Side-chain replacements in a nanobody against Protein C10

A lone tyrosine was the only aromatic residue in the site considered here on Protein C10 of Anaeramoeba flamelloides. The rest of this mostly helical surface mixed methionines, leucines and an isoleucine with threonines, glutamines and lysines.

Target sequence: MTQIPELSEEKALEAIKEVIAQFDLTENEEKMKVAKEEAGSDLQKMLQIVMPVAIEIQKPIAKKYGFTEDQLGLTQFTMAIKKWEATNEEIKKYGNQLKAKYMPKMN

Starting nanobody (VHH): QVQLVESGGGLVQAGDSLRLSCAASGRTSSGYTAGWFRQALGKEREFVAVIHALLDFTYYTDSVKGRFTISRDNAKNTVYLQMNSLKPEDTAVYYCARGDNEFITNVSNEDKYDYWGQGTQVTVSS

Predicted complex (target, then binder):
Amino acid sequence: MTQIPELSEEKALEAIKEVIAQFDLTENEEKMKVAKEEAGSDLQKMLQIVMPVAIEIQKPIAKKYGFTEDQLGLTQFTMAIKKWEATNEEIKKYGNQLKAKYMPKMN
Amino acid sequence: QVQLVESGGGLVQAGDSLRLSCAASGRTSSGYTAGWFRQALGKEREFVAVIHALLDFTYYTDSVKGRFTISRDNAKNTVYLQMNSLKPEDTAVYYCARGDNEFITNVSNEDKYDYWGQGTQVTVSS
């Protein structure tokens, strides 16, 4: 019944750029750094400590683009962007940058 | 709505391998969190493995790390559990589960998963 919101290719590119820009803000970089330091290389801790911080950073952007401001809306927002990665190399590039924001420290 | 159907279970001997499949049908497309749980006779159902489609994270319960691998085939809308070096302790009914929420933080909490299969029996003899 209810349609999952969609994004055009142009809007998807705008959205992912805006998400990356939010992660690059000094305050948000510090929040992510602290969370990653606490989680270390433990993937269970990454899910419990890092992911909640990343979720809060992204929720306002998802709302701006018409998705609900909760984890379901953020999931749908992320999927609406990701579908363009197969045919748009620039979106794929930013998608990889976003994925790297979540990853625990390696090395 | 989404329906999940497990297959690939059976009776094998210790040391053998099995691959479980979980095919999804319905409106939900690829890219959602999928997991496997198992329930041995007389025990509570327990978490086995999870894969986060968008983040490519996989996570396993300690007793299966290095032996089990979760994966997915988005074209077939199917999630797999490759089980190698099986032990009698792995005997259980295996259930697949999926959630609409990619950002599940407590992967062992069954309430976070929206869809469940009927289960497939895996029996590992000595």

All structures and outcomes came from computation, and none was measured experimentally. Numbering runs sequentially along each chain and follows no antibody scheme. Each variant was made from the best nanobody so far, called the baseline.

The first replacement, E102A, removed a CDR3 glutamate whose contacts were unknown, since the starting design had no reliable placement on the target. Predicted binding was stronger, and this became the baseline. Binder Ala102 rested against target Thr75 and hydrogen-bonded to it through the backbone, an approach that a long, charged side chain may have hindered.

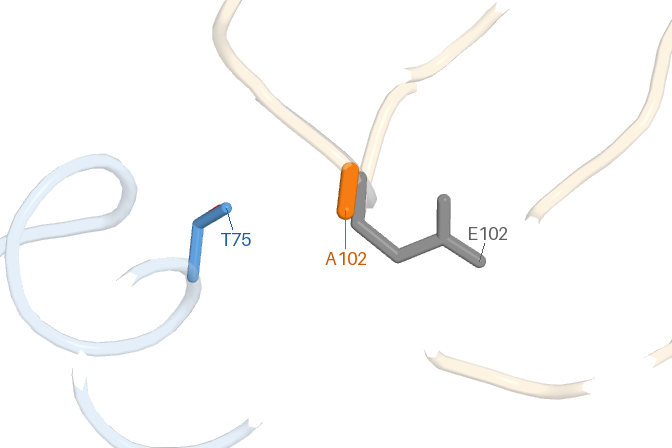
E102A beside target Thr75, with the old side chain gray, the new one orange and the target blue. Throughout, dashed lines are the polar contacts of just the one model drawn; the text counts only contacts that most of the models share.

F103L and T105S shortened two CDR3 side chains: Phe103 lay against target Met51, Ile55, Leu74, Thr75 and Thr78, and Thr105 against target Leu47, Met51 and Pro52. The pair was predicted to weaken binding. No convincing complex emerged, perhaps because both replacements withdrew nonpolar surface from a largely hydrophobic patch.

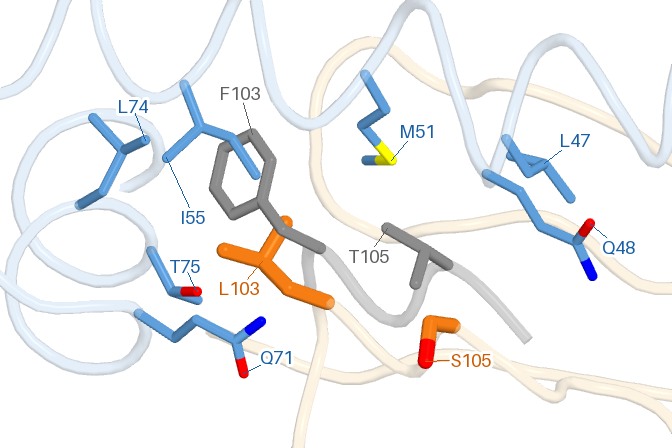
F103L and T105S with target Leu47, Met51, Ile55, Leu74 and Thr75.

In CDR2, T58V altered a threonine that only grazed target Leu43. Predicted binding was essentially unchanged, and the baseline stayed. Valine was just as peripheral, so exchanging a hydroxyl for a methyl probably buried little.

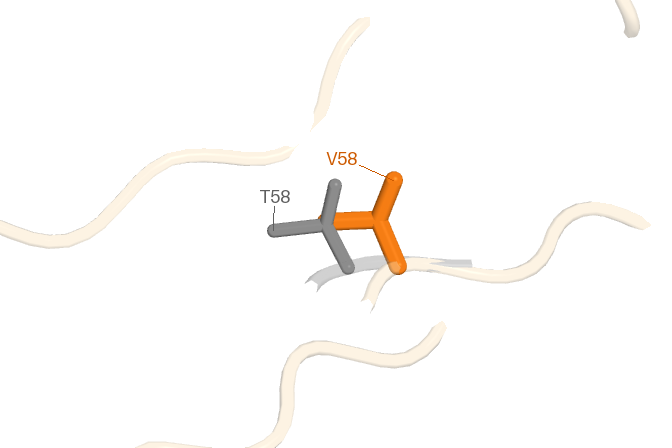
T58V, with no target residue near enough to draw.

D100N and T105K made CDR3 more positive. Its Asp100 had skimmed target Leu72 and Thr75, while its Thr105 sat on target Leu47, Met51 and Pro52. This variant was inferior by the score and could not be placed reliably. A lysine charge against nonpolar side chains is a plausible cause, though D100N may have contributed.

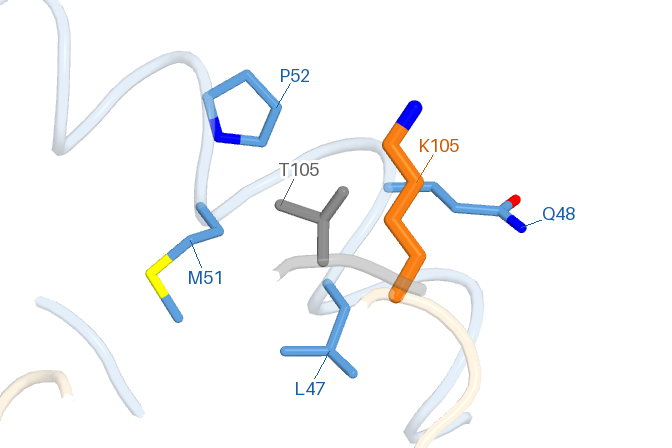
T105K with target Leu47, Gln48, Met51 and Pro52.

F57I and F103I exchanged two binder rings for branched chains, one on target Met46 and Leu47, the other on the patch around target Ile55 and Leu74. Predicted binding was weaker. The nanobody shifted, with its Ile57 meeting target Met51 and Tyr102 and its Ile103 keeping only target Met51 and Ile55. Despite new packing elsewhere, polar links to target Gln44, Gln71 and Lys99 disappeared, suggesting that one or both rings had helped set the orientation.

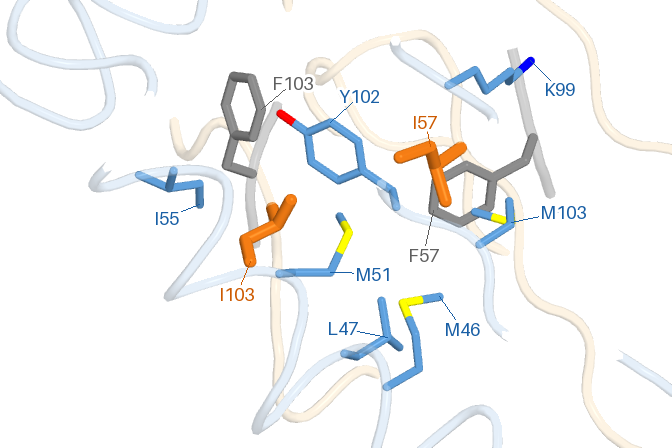
F57I and F103I with target Met46, Leu47, Met51, Ile55 and Tyr102.

G31N gave a side chain to a CDR1 glycine at the fringe of target Thr75 and Met79. It made no appreciable difference to predicted binding and was not kept. Binder Phe57 picked up target Met103, but the asparagine itself found no lasting partner.

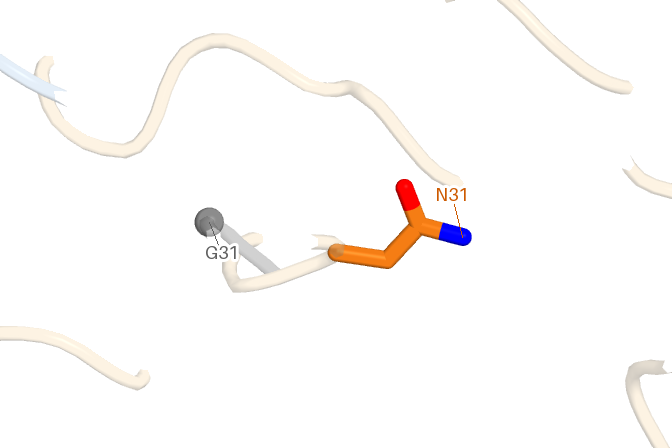
G31N, with the old binder laid onto the new pose and no target residue close enough to show.

T58K put a positive charge where the binder's threonine brushed target Leu43. The variant was about level with the baseline by the score. Lysine scarcely reached that leucine either; elsewhere, binder Leu54 gained target Tyr102 and binder Asp56 lost its salt bridge to target Lys99.

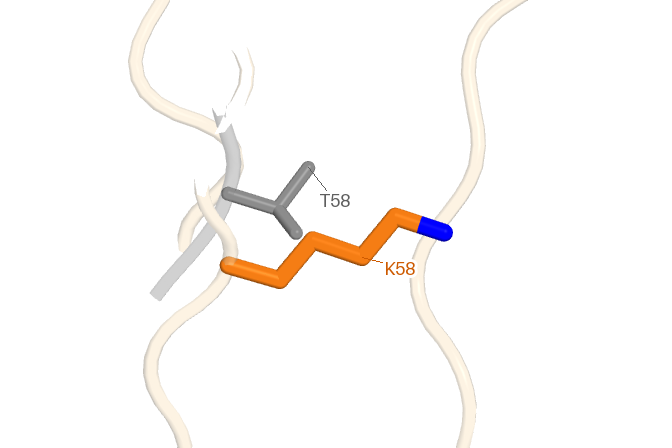
T58K, with no target residue within drawing range.

L54V trimmed a CDR2 leucine lying on target Thr78 and Met79, while F103T removed the ring from the patch around target Ile55 and Leu74. Predicted binding was much weaker, and no dependable arrangement remained. Both shorter side chains may have fallen short of their partners, but their effects were not separated.

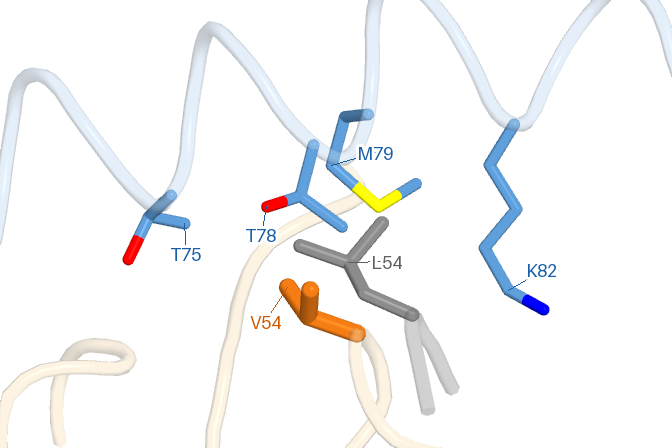
L54V with target Thr75, Thr78, Met79 and Lys82.

G99S and F103Y changed a CDR3 glycine with no persistent target contact and that same ring, whose neighbors included target Thr78. The pair was superior by the score and became the baseline. Binder Tyr103 preserved the ring's packing and added a hydrogen bond to target Thr78, while binder His52 gained target Leu47. The tyrosine hydroxyl is the tempting explanation, although binder Ser99, still without a steady partner, could have influenced the loop's shape.

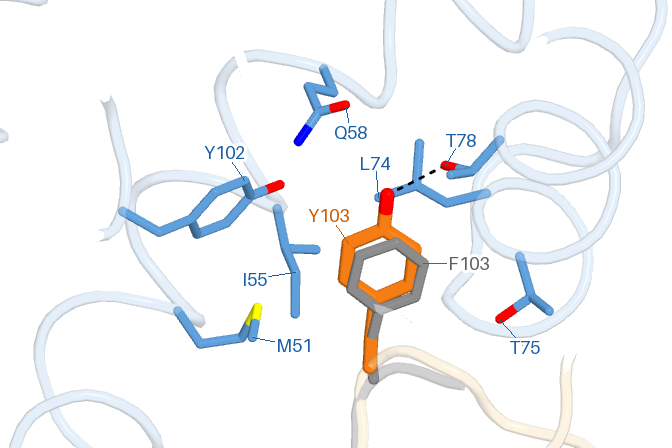
F103Y with target Met51, Ile55, Leu74, Thr75 and Thr78.

N101R and T105P replaced a CDR3 asparagine hydrogen-bonded to target Gln71 and the threonine on target Leu47, Met51 and Pro52. Together they were predicted to weaken binding. In a shifted complex, the arginine hardly reached target Gln71, the proline moved to target Gln44 and Gln48, and binder Tyr103 left target Leu74 and Thr75. New polar contacts apparently did not compensate.

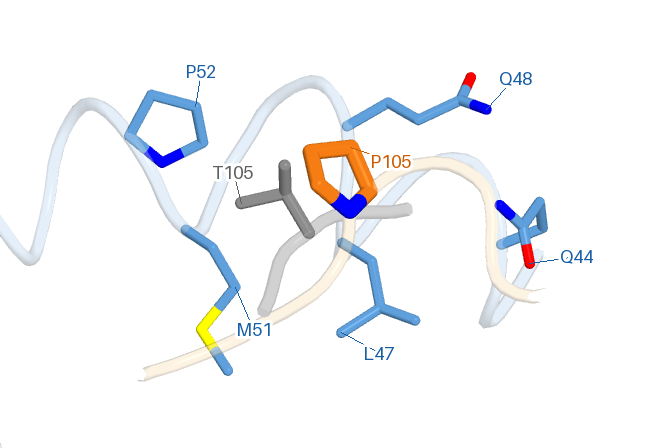
T105P with target Gln44, Leu47, Gln48, Met51 and Pro52.

G31A added a methyl to the binder glycine bordering target Thr75 and Met79. Predicted binding hardly moved, so glycine stayed. Alanine did settle against target Met79, but the contact was presumably too small to matter.

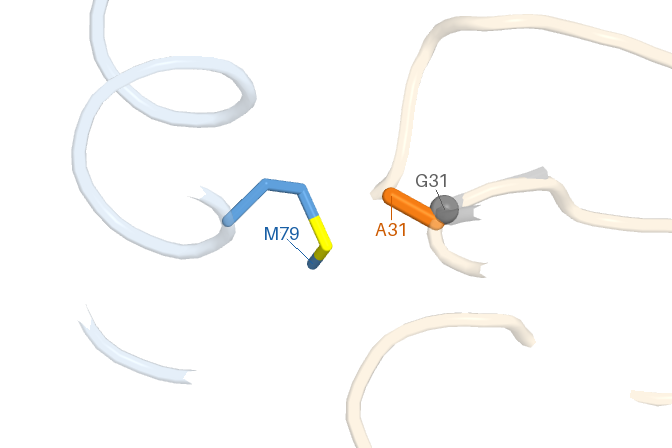
G31A beside target Met79.

T58E brought a negative charge to the threonine's glancing contact with target Leu43. The result was a near tie by the score. Glutamate remained marginal, though binder Leu55 gained target Met51. With nonpolar, positive and negative replacements all tolerated, this position probably faced mostly solvent.

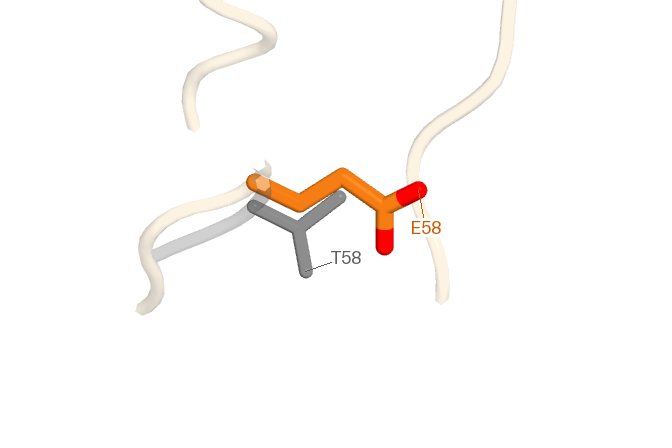
T58E, with no target residue close enough to appear.

H52M replaced the CDR2 histidine resting on target Leu47. Predicted binding was weaker. Methionine kept that contact, but binder Tyr103 lost its packing on target Thr75 and its hydrogen bond to target Thr78. Target Lys82 gained a salt bridge from binder Asp56, along with a nearby like charge from binder Arg72. The cost thus seemed indirect, as though histidine had helped seat CDR3.

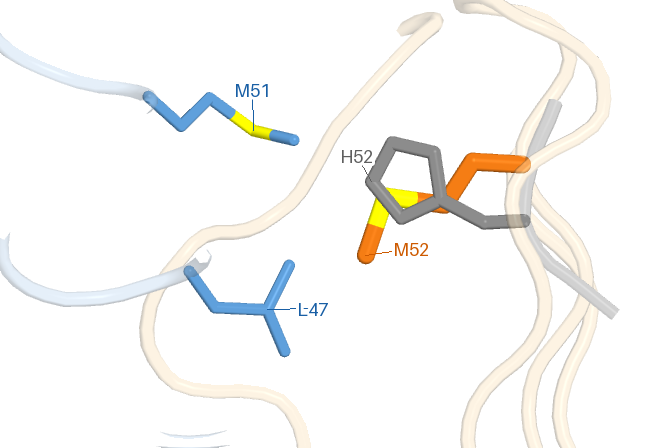
H52M with target Leu47 and Met51.

L54Y enlarged the CDR2 leucine, which in this baseline touched target Thr78 and Tyr102. Predicted binding was comparable, and leucine was retained. Tyrosine held both partners and added target Leu98; the contacts do not explain why this brought no benefit.

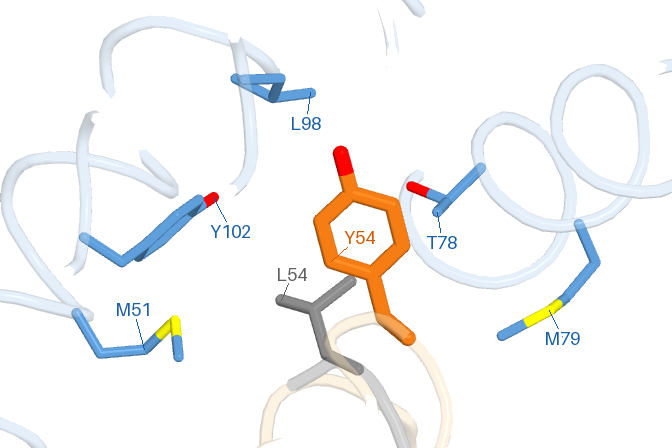
L54Y with target Thr78, Leu98 and Tyr102.

Y103T, made alone, removed the binder ring that spanned target Met51, Ile55, Leu74 and Thr75 and hydrogen-bonded to target Thr78. It was predicted to weaken binding greatly, leaving no credible placement. Threonine also carries a hydroxyl, so the ring's reach and broad packing surface were probably what it lacked.

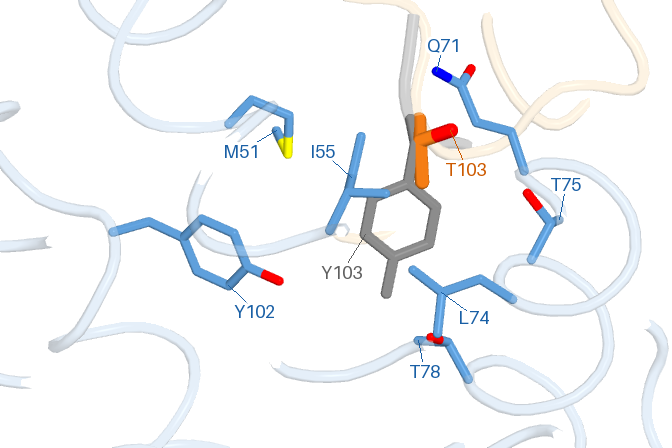
Y103T laid onto the earlier design's pose, with target Met51, Ile55, Leu74 and Thr78.

G31P and N101S altered the glycine skirting target Thr75 and Met79 and the asparagine bonded to target Gln71. The variant was far inferior by the score. Proline had no stable contact, and serine kept only a faint one with target Gln71. The lost hydrogen bond, a constrained CDR1 backbone or both could have been responsible.

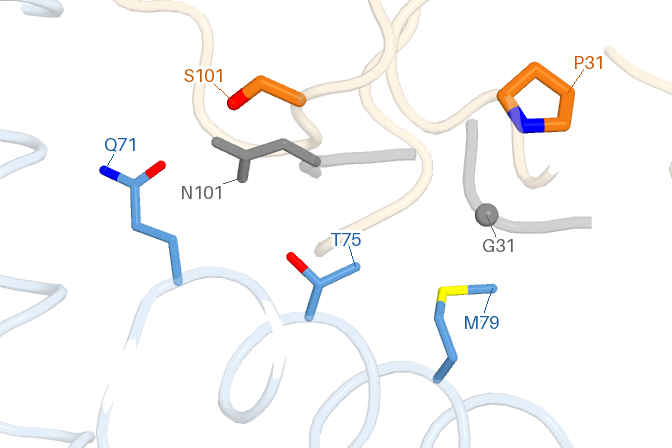
G31P and N101S with target Gln71, Thr75 and Met79.

Y59K and Y103E put charges in place of two binder tyrosines, one in CDR2 against target Gln44, the other in the patch around target Ile55 and Thr78. Predicted binding was far weaker, with no well-defined complex. A carboxylate would be costly to bury in that patch, though the lysine's share is unknown.

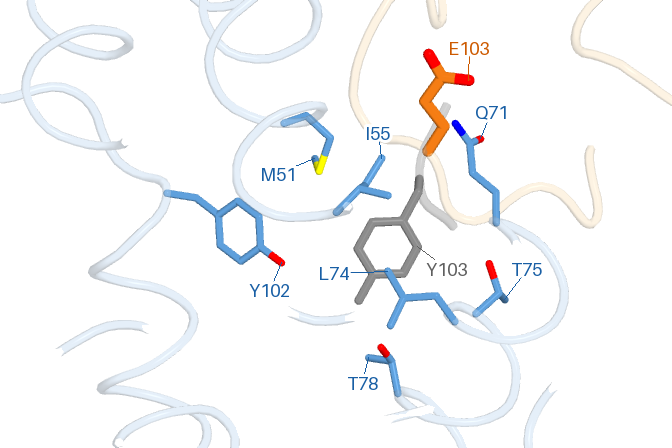
Y103E laid onto the earlier design's pose, with target Met51, Ile55, Leu74 and Thr78.

L55F introduced a ring where a CDR2 leucine touched target Met46, Lys99 and Tyr102. It was predicted to strengthen binding greatly and was carried forward. Binder Phe55 lay against target Thr78, Leu98, Lys99 and Tyr102, with a backbone hydrogen bond to that lysine. Binder Ser29 gained target Met79 and binder Leu54 gained target Thr75 and Lys82, while binder Phe57 released target Leu47. The larger, flat side chain probably filled the space between helices better and settled its neighbors.

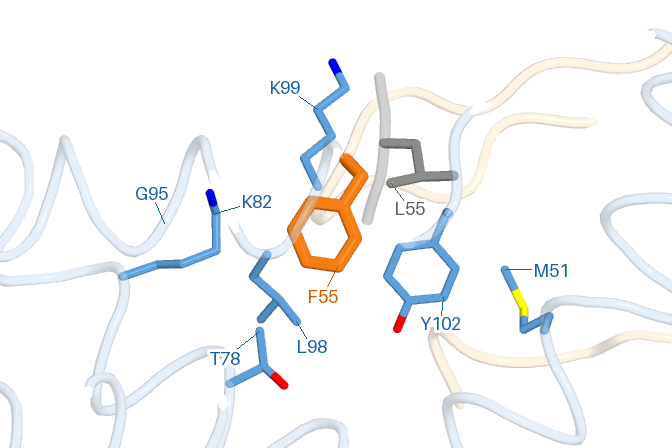
L55F with target Thr78, Leu98, Lys99 and Tyr102.

G31A and T105P revisited the glycine near target Thr75 and Met79 and the threonine on target Leu47, Met51 and Pro52. Predicted binding was much weaker, and the nanobody's position became uncertain. Since G31A alone had been neutral on an earlier baseline, suspicion fell on proline, which restricts the backbone and removes its amide hydrogen.

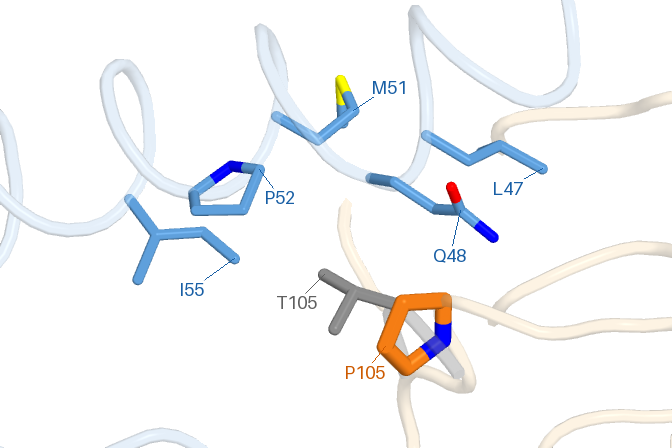
T105P with target Leu47, Gln48, Met51, Pro52 and Ile55.

The best design overall carried L55F, G99S, E102A and F103Y. Its predicted binding was far stronger than that of the start, and its interface was modelled with confidence.

Final sequence: QVQLVESGGGLVQAGDSLRLSCAASGRTSSGYTAGWFRQALGKEREFVAVIHALFDFTYYTDSVKGRFTISRDNAKNTVYLQMNSLKPEDTAVYYCARSDNAYITNVSNEDKYDYWGQGTQVTVSS

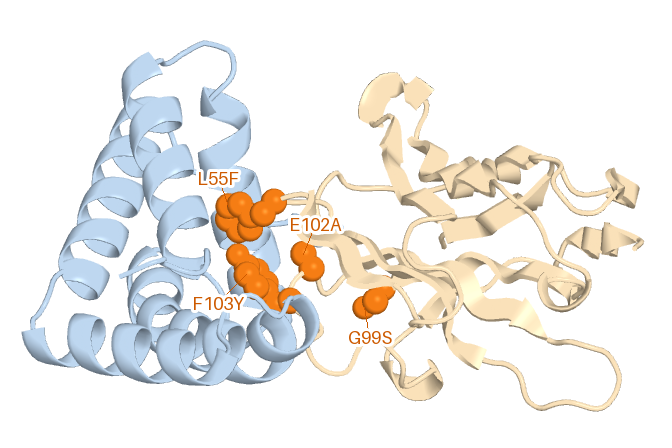
The whole final complex, with the target pale blue, the binder pale orange and side chains that differ from the start as orange spheres.

The predictions favored two aromatic anchors on the binder: Tyr103, lying on target Ile55, Gln71, Leu74 and Thr75 and hydrogen-bonded to target Thr78, and Phe55, against target Leu98, Lys99 and Tyr102. They also favored a small binder residue, Ala102, whose backbone could approach target Thr75. Around these, the best design kept its His52 and Thr105 on target Leu47, its Phe57 among the target's methionines, and hydrogen bonds from its Tyr59 and Asn101 to target Gln44 and Gln71, respectively. Of those supporting residues, only His52 was tested alone.

Binder position 58 tolerated varied chemistry, position 31 accepted alanine or asparagine, and position 54 accepted tyrosine, all without predicted gain. The predictions argued against losing the ring at binder position 103 or putting methionine at 52 and, on the less certain evidence of paired replacements, against disturbing Asn101 or placing serine, lysine or proline at 105.